# Fitting a helical binder to a charged and greasy surface

How does a small protein grip a surface where leucines and alanines lie among charged side chains and exposed backbone? Covering the greasy parts is favorable, but each polar group taken out of water needs a new partner. That is the problem a DUF3168 domain-containing protein from Chromobacterium poses for a 78-residue minibinder.

Target sequence: MSKIEALMRAIEKALKGATPAEDRVSRDLERGYSFGEFPAIVLHQLRDAPLSGSPVGYEYRQLSVELEIQADGDEPHAACDGVLTAAHLALHDSLYSLQDLQQGMIDWDYDEENPALGVCRAQYLLTYRRREGEM

Starting binder: MKSLKEIMREIVEENREYLKSEGRYNEEAQEFFDEAFKILDSVEDDEEAVDRVLDLYKKEAGFVRKYYKKRYEEEASR

Co-folded model of the target and the binder:
Amino acid sequence: MSKIEALMRAIEKALKGATPAEDRVSRDLERGYSFGEFPAIVLHQLRDAPLSGSPVGYEYRQLSVELEIQADGDEPHAACDGVLTAAHLALHDSLYSLQDLQQGMIDWDYDEENPALGVCRAQYLLTYRRREGEM
Amino acid sequence: MKSLKEIMREIVEENREYLKSEGRYNEEAQEFFDEAFKILDSVEDDEEAVDRVLDLYKKEAGFVRKYYKKRYEEEASR
Repeated sequence: MSKIEALMRAIEKALKGATPAEDRVSRDLERGYSFGEFPAIVLHQLRDAPLSGSPVGYEYRQLSVELEIQADGDEPHAACDGVLTAAHLALHDSLYSLQDLQQGMIDWDYDEENPALGVCRAQYLLTYRRREGEM
Repeated sequence: MKSLKEIMREIVEENREYLKSEGRYNEEAQEFFDEAFKILDSVEDDEEAVDRVLDLYKKEAGFVRKYYKKRYEEEASR
């Protein structure tokens, strides 16, 4: 198993049960969410890139993930905010140091097929290291 | 080659090393990390071991937030 896959599993586990989305945390569109299943989080693996300045024998990398938060109701983006706030704390309280985790861009939208469904896409940047030549 | 549990052990150790390098490693931190390693070393199922370590982090969130947040606030107030 690569360190990327282990980190993705840890992120998913850290989010489950930690927000108003409860256990409705899915990775990579594994399961689409339907009416009555909101709020929910879809976790996307975006990219992984090397960082400059790695010490000899190690490779520092930045894993980019996206939390796609989905919520409906009278104020869909306010509901998304509640989920995002809890998710942010859960990620900072889990296996990652605060200096190794950065919140990136946050975008708000509505679902193309269901305009009553609010969407919030929050990027997170996780810095990690691995031994040179390892995955 | 590396299992989920082996990788999580490395991550937890890196967290511990970070706290030590910042001069923030005390008895409270030592008890926390000793418990985390005890789980990783004693629980046979990898997924269960990781779930329990993450639950330990959530349960002790006040401890972790106390050290990281306090450091951040101290730097910001200089």

All structures and binding outcomes here are computed, not measured. Each candidate changes the parent sequence, the best binder so far, and replaces it only if predicted to do better.

## Helix 1 and the start of helix 4

If we swap in Met8→Ile and Arg65→Phe, does the binder hold on differently? Yes, its predicted hold weakens. Binder Met8 rests on target Ala6, Ala10 and Leu95, while Arg65 forms a salt bridge with target Asp93. The candidate docks differently, with Ile8 lacking a steady partner and Phe65 against target Glu113. Either change could be responsible.

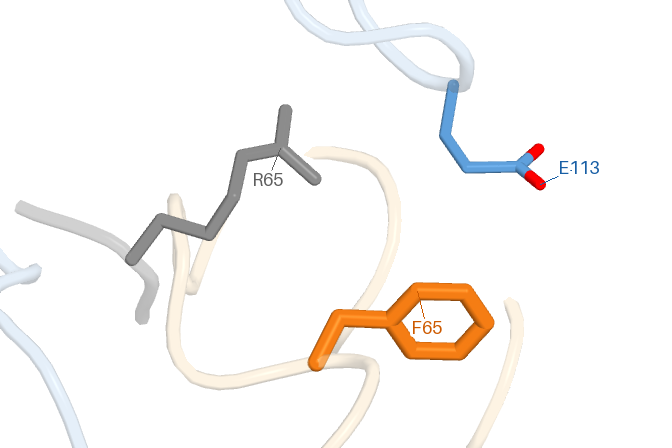
Arg65→Phe near target Glu113, with the old binder laid onto the new pose; close-ups show old side chains gray, new ones orange and target residues blue. Throughout, dashed lines are the polar contacts of just the one model drawn; the description keeps to bonds found in a majority of the models.

Does binding survive Val64→Asn intact? No, it is predicted to weaken sharply, leaving no reliable docking arrangement. Binder Val64 has no steady target contact, so contacts do not explain this.

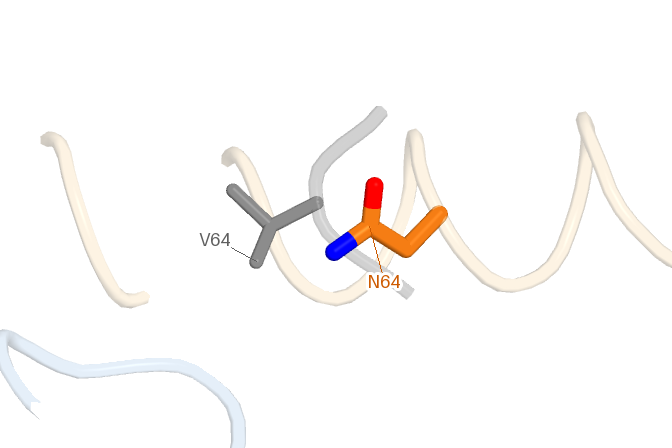
Val64→Asn laid onto the parent's pose, with no target residue near enough to draw.

What would you predict for Asn15→Asp? Much weaker computed engagement. Binder Asn15 only grazes target Leu95, Tyr96 and Ser97, yet the candidate cannot be placed with confidence. Perhaps this loop tolerates a neutral amide better than a negative charge.

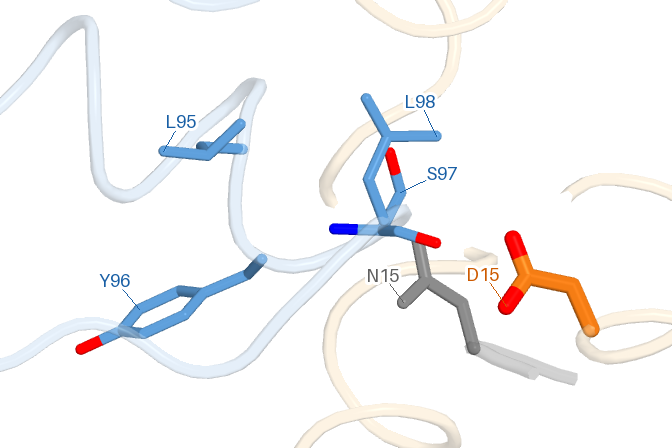
Asn15→Asp beside target Leu95, Tyr96, Ser97 and Leu98.

Imagine a binder differing only by Ile11→Lys: how would its affinity compare? It is predicted to be far lower. Binder Ile11 nestles against target Lys3, Leu7 and Leu95, whereas lysine yields no convincing pose. Burying a positive charge among leucines, beside another lysine, is probably costly.

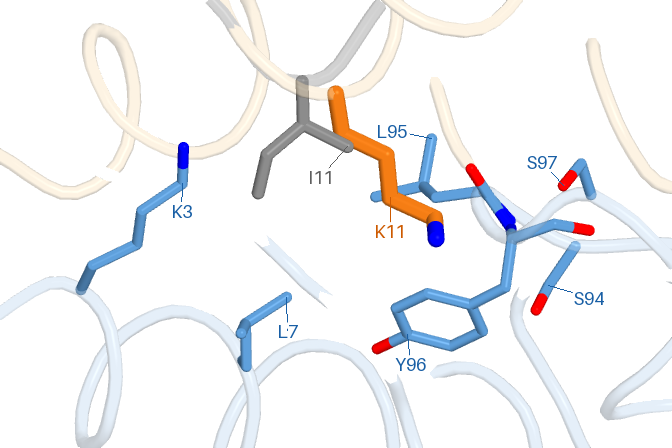
Ile11→Lys laid onto the parent's pose, near target Lys3, Leu7 and Leu95.

## The loops and the salt bridges

Does swapping in Glu60→Tyr alter the binder's hold? Yes, the modelled hold improves, and Tyr60 joins the parent sequence. Neither side chain touches the target steadily from this binder loop, so the contacts leave the gain unexplained.

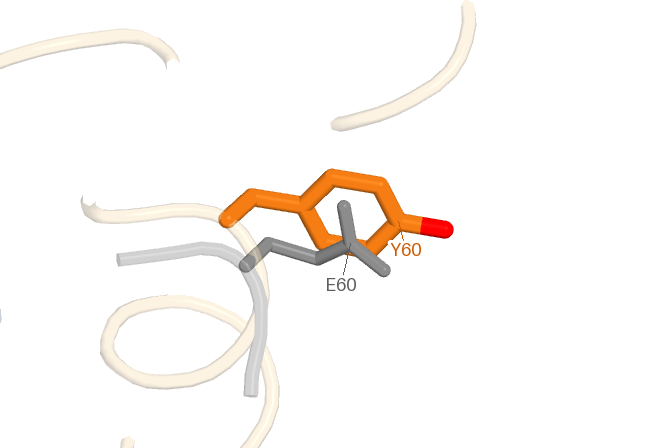
Glu60→Tyr, with no target residue close enough to show.

Can binding come through Glu17→Arg and Asp51→Ala intact? No, predicted binding falls steeply. Binder position 17 trades a salt bridge with target Arg129 for a meeting of like charges, and Ala51 cannot replace Asp51's bridge to target Lys13. Binder Glu14 also loses its bridge to Arg129. Broken charge pairing is the likely cause, though we cannot divide the blame.

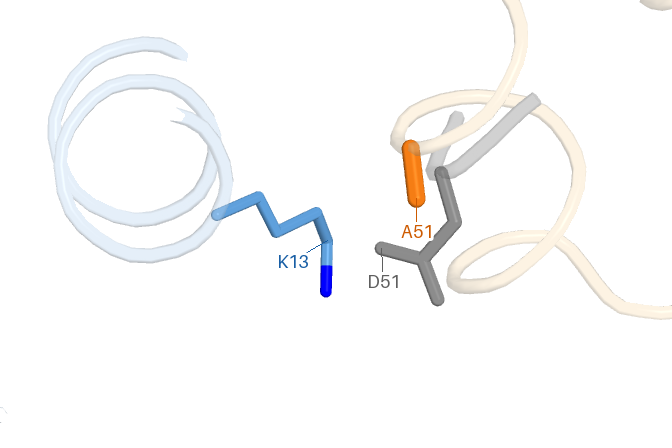
Asp51→Ala beside target Lys13.

What follows from Asn15→Asp now that the parent carries Tyr60? Predicted engagement is again much weaker. Binder Asn15 rests on target Ser97; aspartate also touches target Tyr96 and hydrogen-bonds to Ser97's backbone. However, the binder shifts, and its Lys2 loses a backbone hydrogen bond to target Met1. A local gain need not help the whole interface.

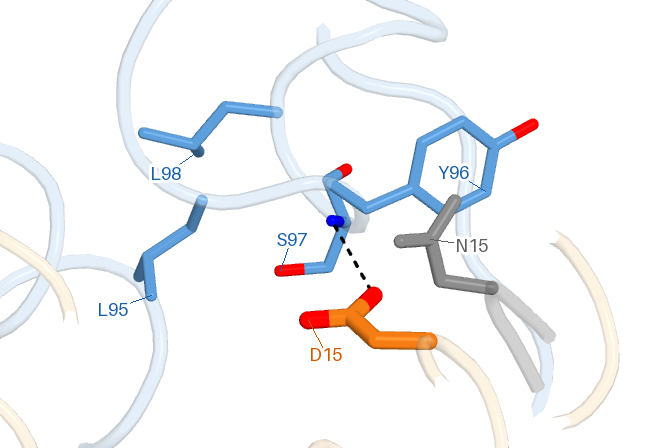
Asn15→Asp alongside target Leu95 through Leu98.

Suppose only Arg65→Tyr differs: where does affinity stand? Below the parent's, by prediction. The salt bridge to target Asp93 disappears, and the binder sits differently, with Tyr65 against target Glu113. An uncharged ring apparently cannot replace the arginine as an anchor.

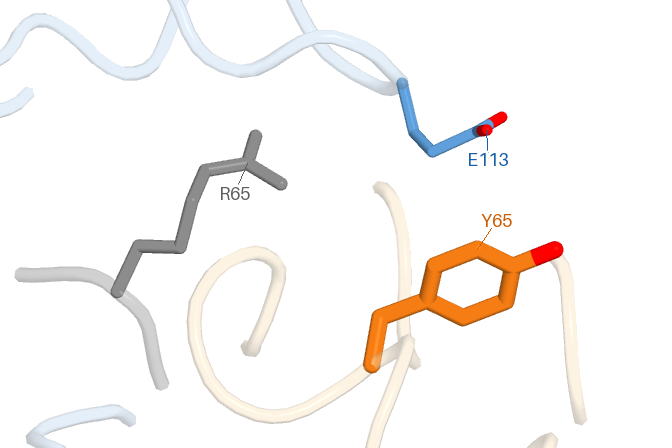
Arg65→Tyr near target Glu113, with the old binder laid onto the new pose.

If we introduce Glu10→Asn, is the grip any different? Yes, it is predicted to be far weaker, with no dependable pose. Binder Glu10 lies near target Glu134, so removing its charge might have eased repulsion. The contacts do not account for the loss.

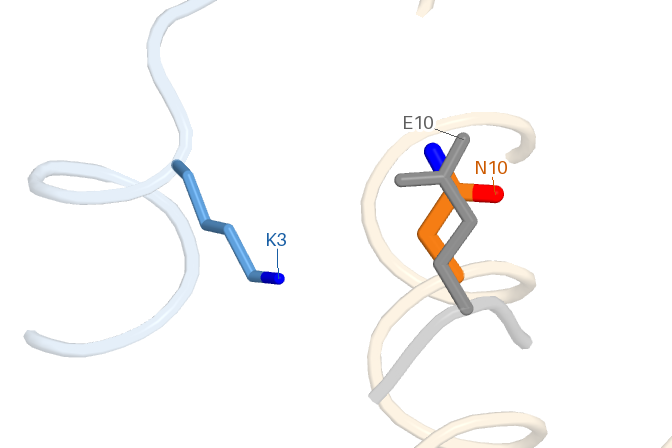
Glu10→Asn beside target Lys3.

Does binding survive Lys2→Arg with Glu47→Asp? Yes, it is predicted to improve, and both enter the parent sequence. Binder Arg2 keeps the backbone hydrogen bond to target Met1 and the bridge to target Glu134. The shorter Asp47 gives up target Arg9 but lies against target Lys13, keeping that bridge. Elsewhere, binder Glu10 pairs with target Lys3, and binder Tyr60 meets target Tyr96. Neither change can take sole credit.

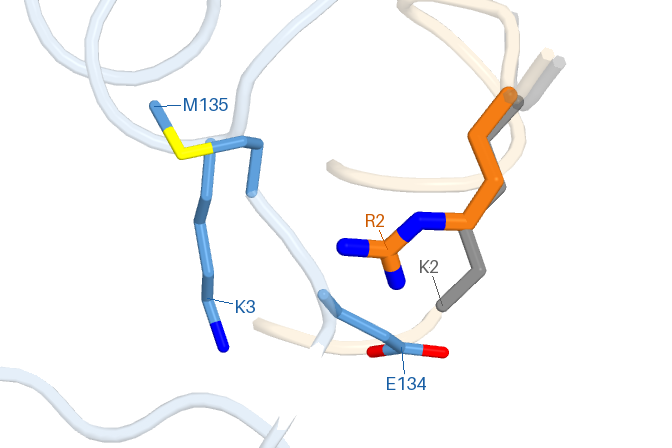
Lys2→Arg near target Lys3, Glu134 and Met135.

## Helix 3 and its surroundings

What should Met1→Phe and Leu54→Met do to engagement? The prediction is that it weakens. Binder position 1 only brushes target Met1 either way. Leu54 leans on target Lys13, and methionine adds target Ala10 and Ala14. Broader contact does not explain a loss, and the two changes remain entangled.

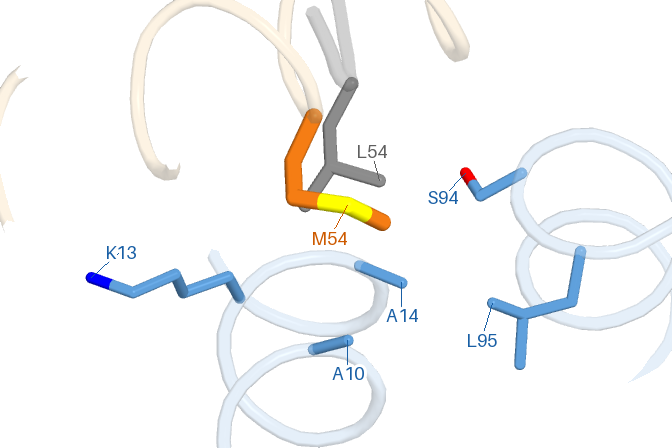
Leu54→Met among target Ala10, Lys13, Ala14, Ser94 and Leu95.

Picture the parent with only Tyr57→Arg: how does affinity compare? Predicted affinity is higher, and Arg57 is carried forward. Tyrosine lies against target Ser94, Leu95 and Tyr96. In a shifted pose, arginine hydrogen-bonds to target Ser94 and the backbones of target Ala14 and Ala90, while touching target Asp93. Its long reach and multiple hydrogen-bond donors plausibly suit these oxygens.

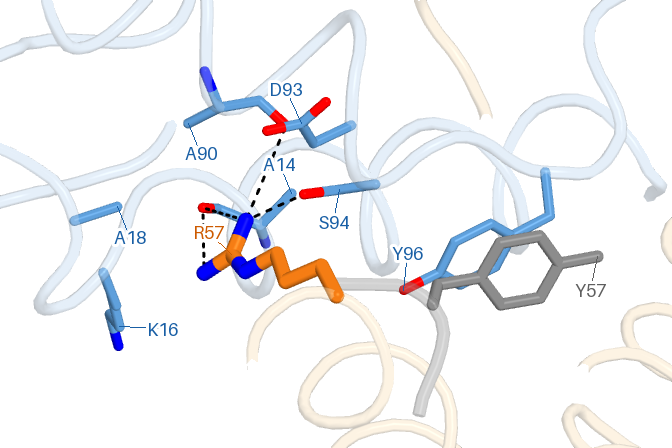
Tyr57→Arg among target Ala14, Ala90, Asp93, Ser94 and Tyr96.

With Arg2→Asn and Asp47→Trp swapped in, does the hold differ? Yes, the computed hold is far poorer, and no trustworthy pose emerges. The original residues pair with target Glu134 and Lys13, respectively, and neutral replacements cannot form those salt bridges. Either loss, or tryptophan's bulk, may matter.

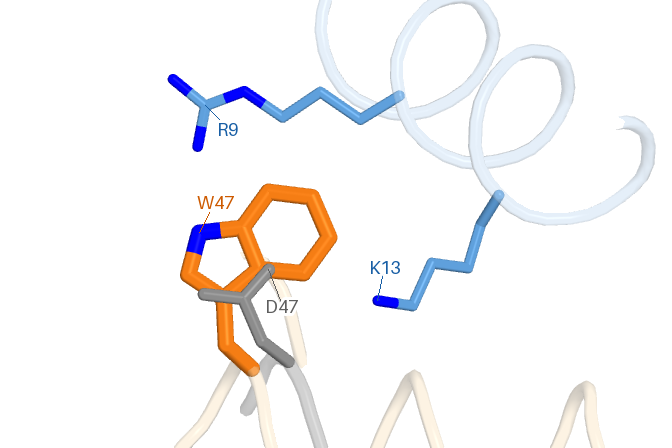
Asp47→Trp beside target Arg9 and Lys13.

## Around target Asp93 and Tyr96

Is binding preserved with Phe32→Met and Arg65→Ile? No, it weakens greatly in the prediction. Binder Met32 keeps phenylalanine's contact with target Tyr96 and adds Leu95. Binder Arg65 lies along target Leu89, His92 and Asp93, whereas isoleucine only skims Leu89 and Asp93, and the pose shifts. The lost Asp93 salt bridge is a reasonable suspect, though not isolated here.

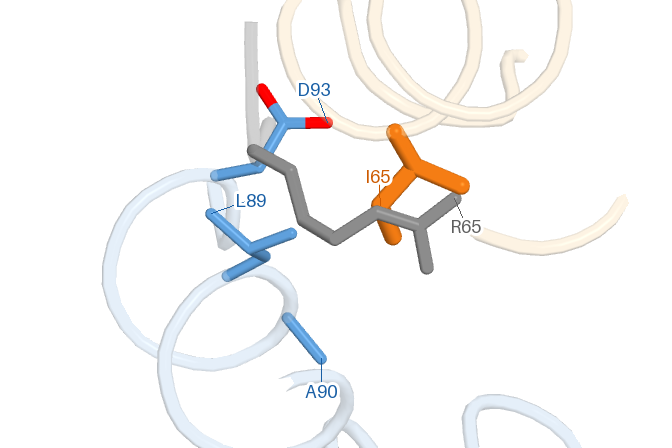
Arg65→Ile near target Leu89, Ala90 and Asp93, with the old binder laid onto the new pose.

What consequence do you expect from Gly62→Ala? Much weaker predicted engagement. A faint contact with target Asp93 vanishes, and binder Asp47 stops pressing against target Lys13. These small losses explain little; perhaps the binder loop needs a backbone shape that glycine adopts more easily.

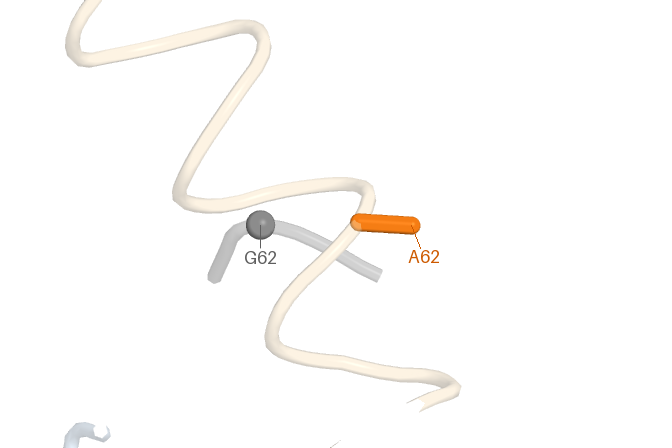
Gly62→Ala, with the old binder laid onto the new pose and no target residue in range.

Imagine Leu54→Val as the only difference: how would affinity compare? Modelled affinity is lower. Binder Leu54 spans target Lys13, Ala14, Ser94 and Tyr96, while valine keeps only Lys13 and Ala14. It seems too short to reach across.

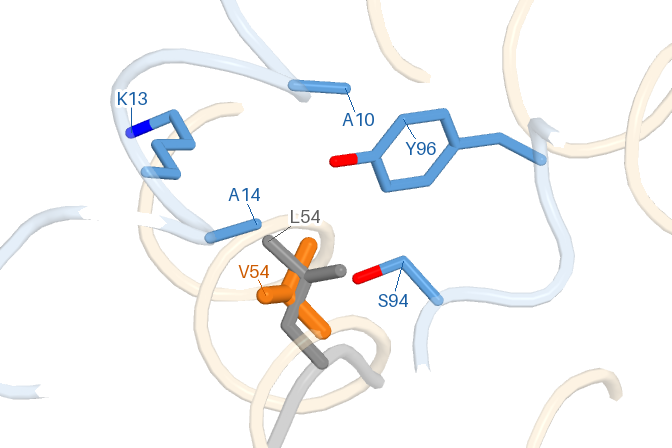
Leu54→Val among target Ala10, Lys13, Ala14, Ser94 and Tyr96.

If we swap in Asn15→Glu, does the binder hold differently? Yes, its predicted hold slackens. Binder Asn15 now hydrogen-bonds to the backbones of target Tyr96 and Leu98, residues that glutamate merely brushes. Binder Arg57 also loses its bonds to the target backbone. Like aspartate, glutamate adds charge and lacks the amide's hydrogen-bond donor, which may explain why both fare poorly.

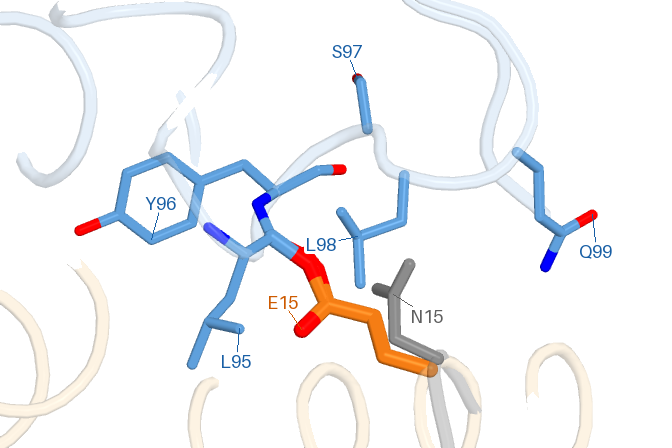
Asn15→Glu beside target Leu95 through Gln99.

Does binding stay intact with Arg57→Tyr and Arg65→Tyr? No, predicted binding is far weaker. The binder docks differently, and neither tyrosine finds a steady partner. Arg57's hydrogen bonds and Arg65's bridge to target Asp93 are gone, consistent with arginine outperforming tyrosine at each position separately.

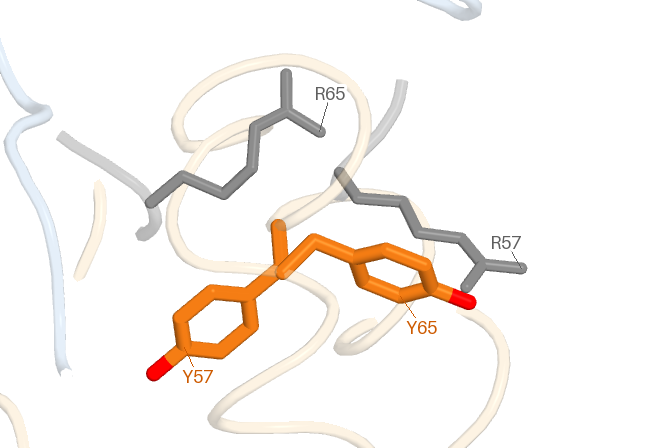
Arg57→Tyr and Arg65→Tyr, with the old binder laid onto the new pose and no target residue in range.

## The whole interface

The best design carries Lys2→Arg, Glu47→Asp, Tyr57→Arg and Glu60→Tyr. It is predicted to bind far better than the starting binder, with a confidently modelled interface.

Final binder: MRSLKEIMREIVEENREYLKSEGRYNEEAQEFFDEAFKILDSVEDDDEAVDRVLDLRKKYAGFVRKYYKKRYEEEASR

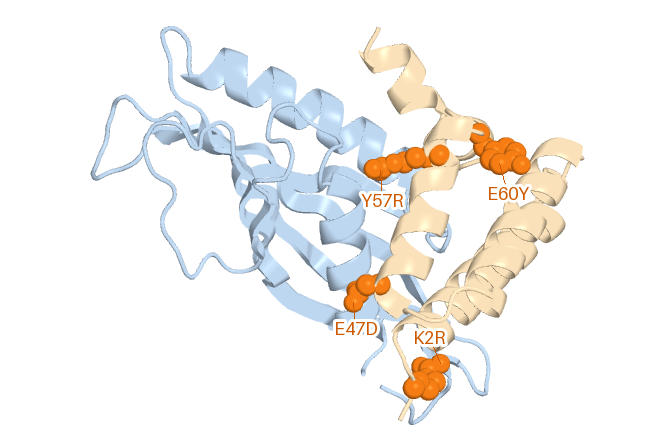
The final complex, with the target pale blue, the binder pale orange and side chains that differ from the start as orange spheres.

So what does this target want? The predictions favor nonpolar binder residues Leu4, Ile7, Met8 and Ile11 along the target's first helix, with Leu54 reaching from there to target Tyr96. Around them, they favor complementary charges: binder Arg2 for target Glu134, binder Glu10, Glu14 and Glu17 for target Lys3 and Arg129, binder Asp47 and Asp51 for target Lys13, and binder Arg65 for target Asp93. Exposed target backbone appears well served by hydrogen bonds from binder Asn15 and Arg57.

On the binder, the predictions argue against acids at position 15, lysine at 11, the shorter valine at 54 and tyrosine in place of arginine at 57 or 65. They also favor keeping Tyr60, Gly62 and Val64, whose value direct contacts do little to explain.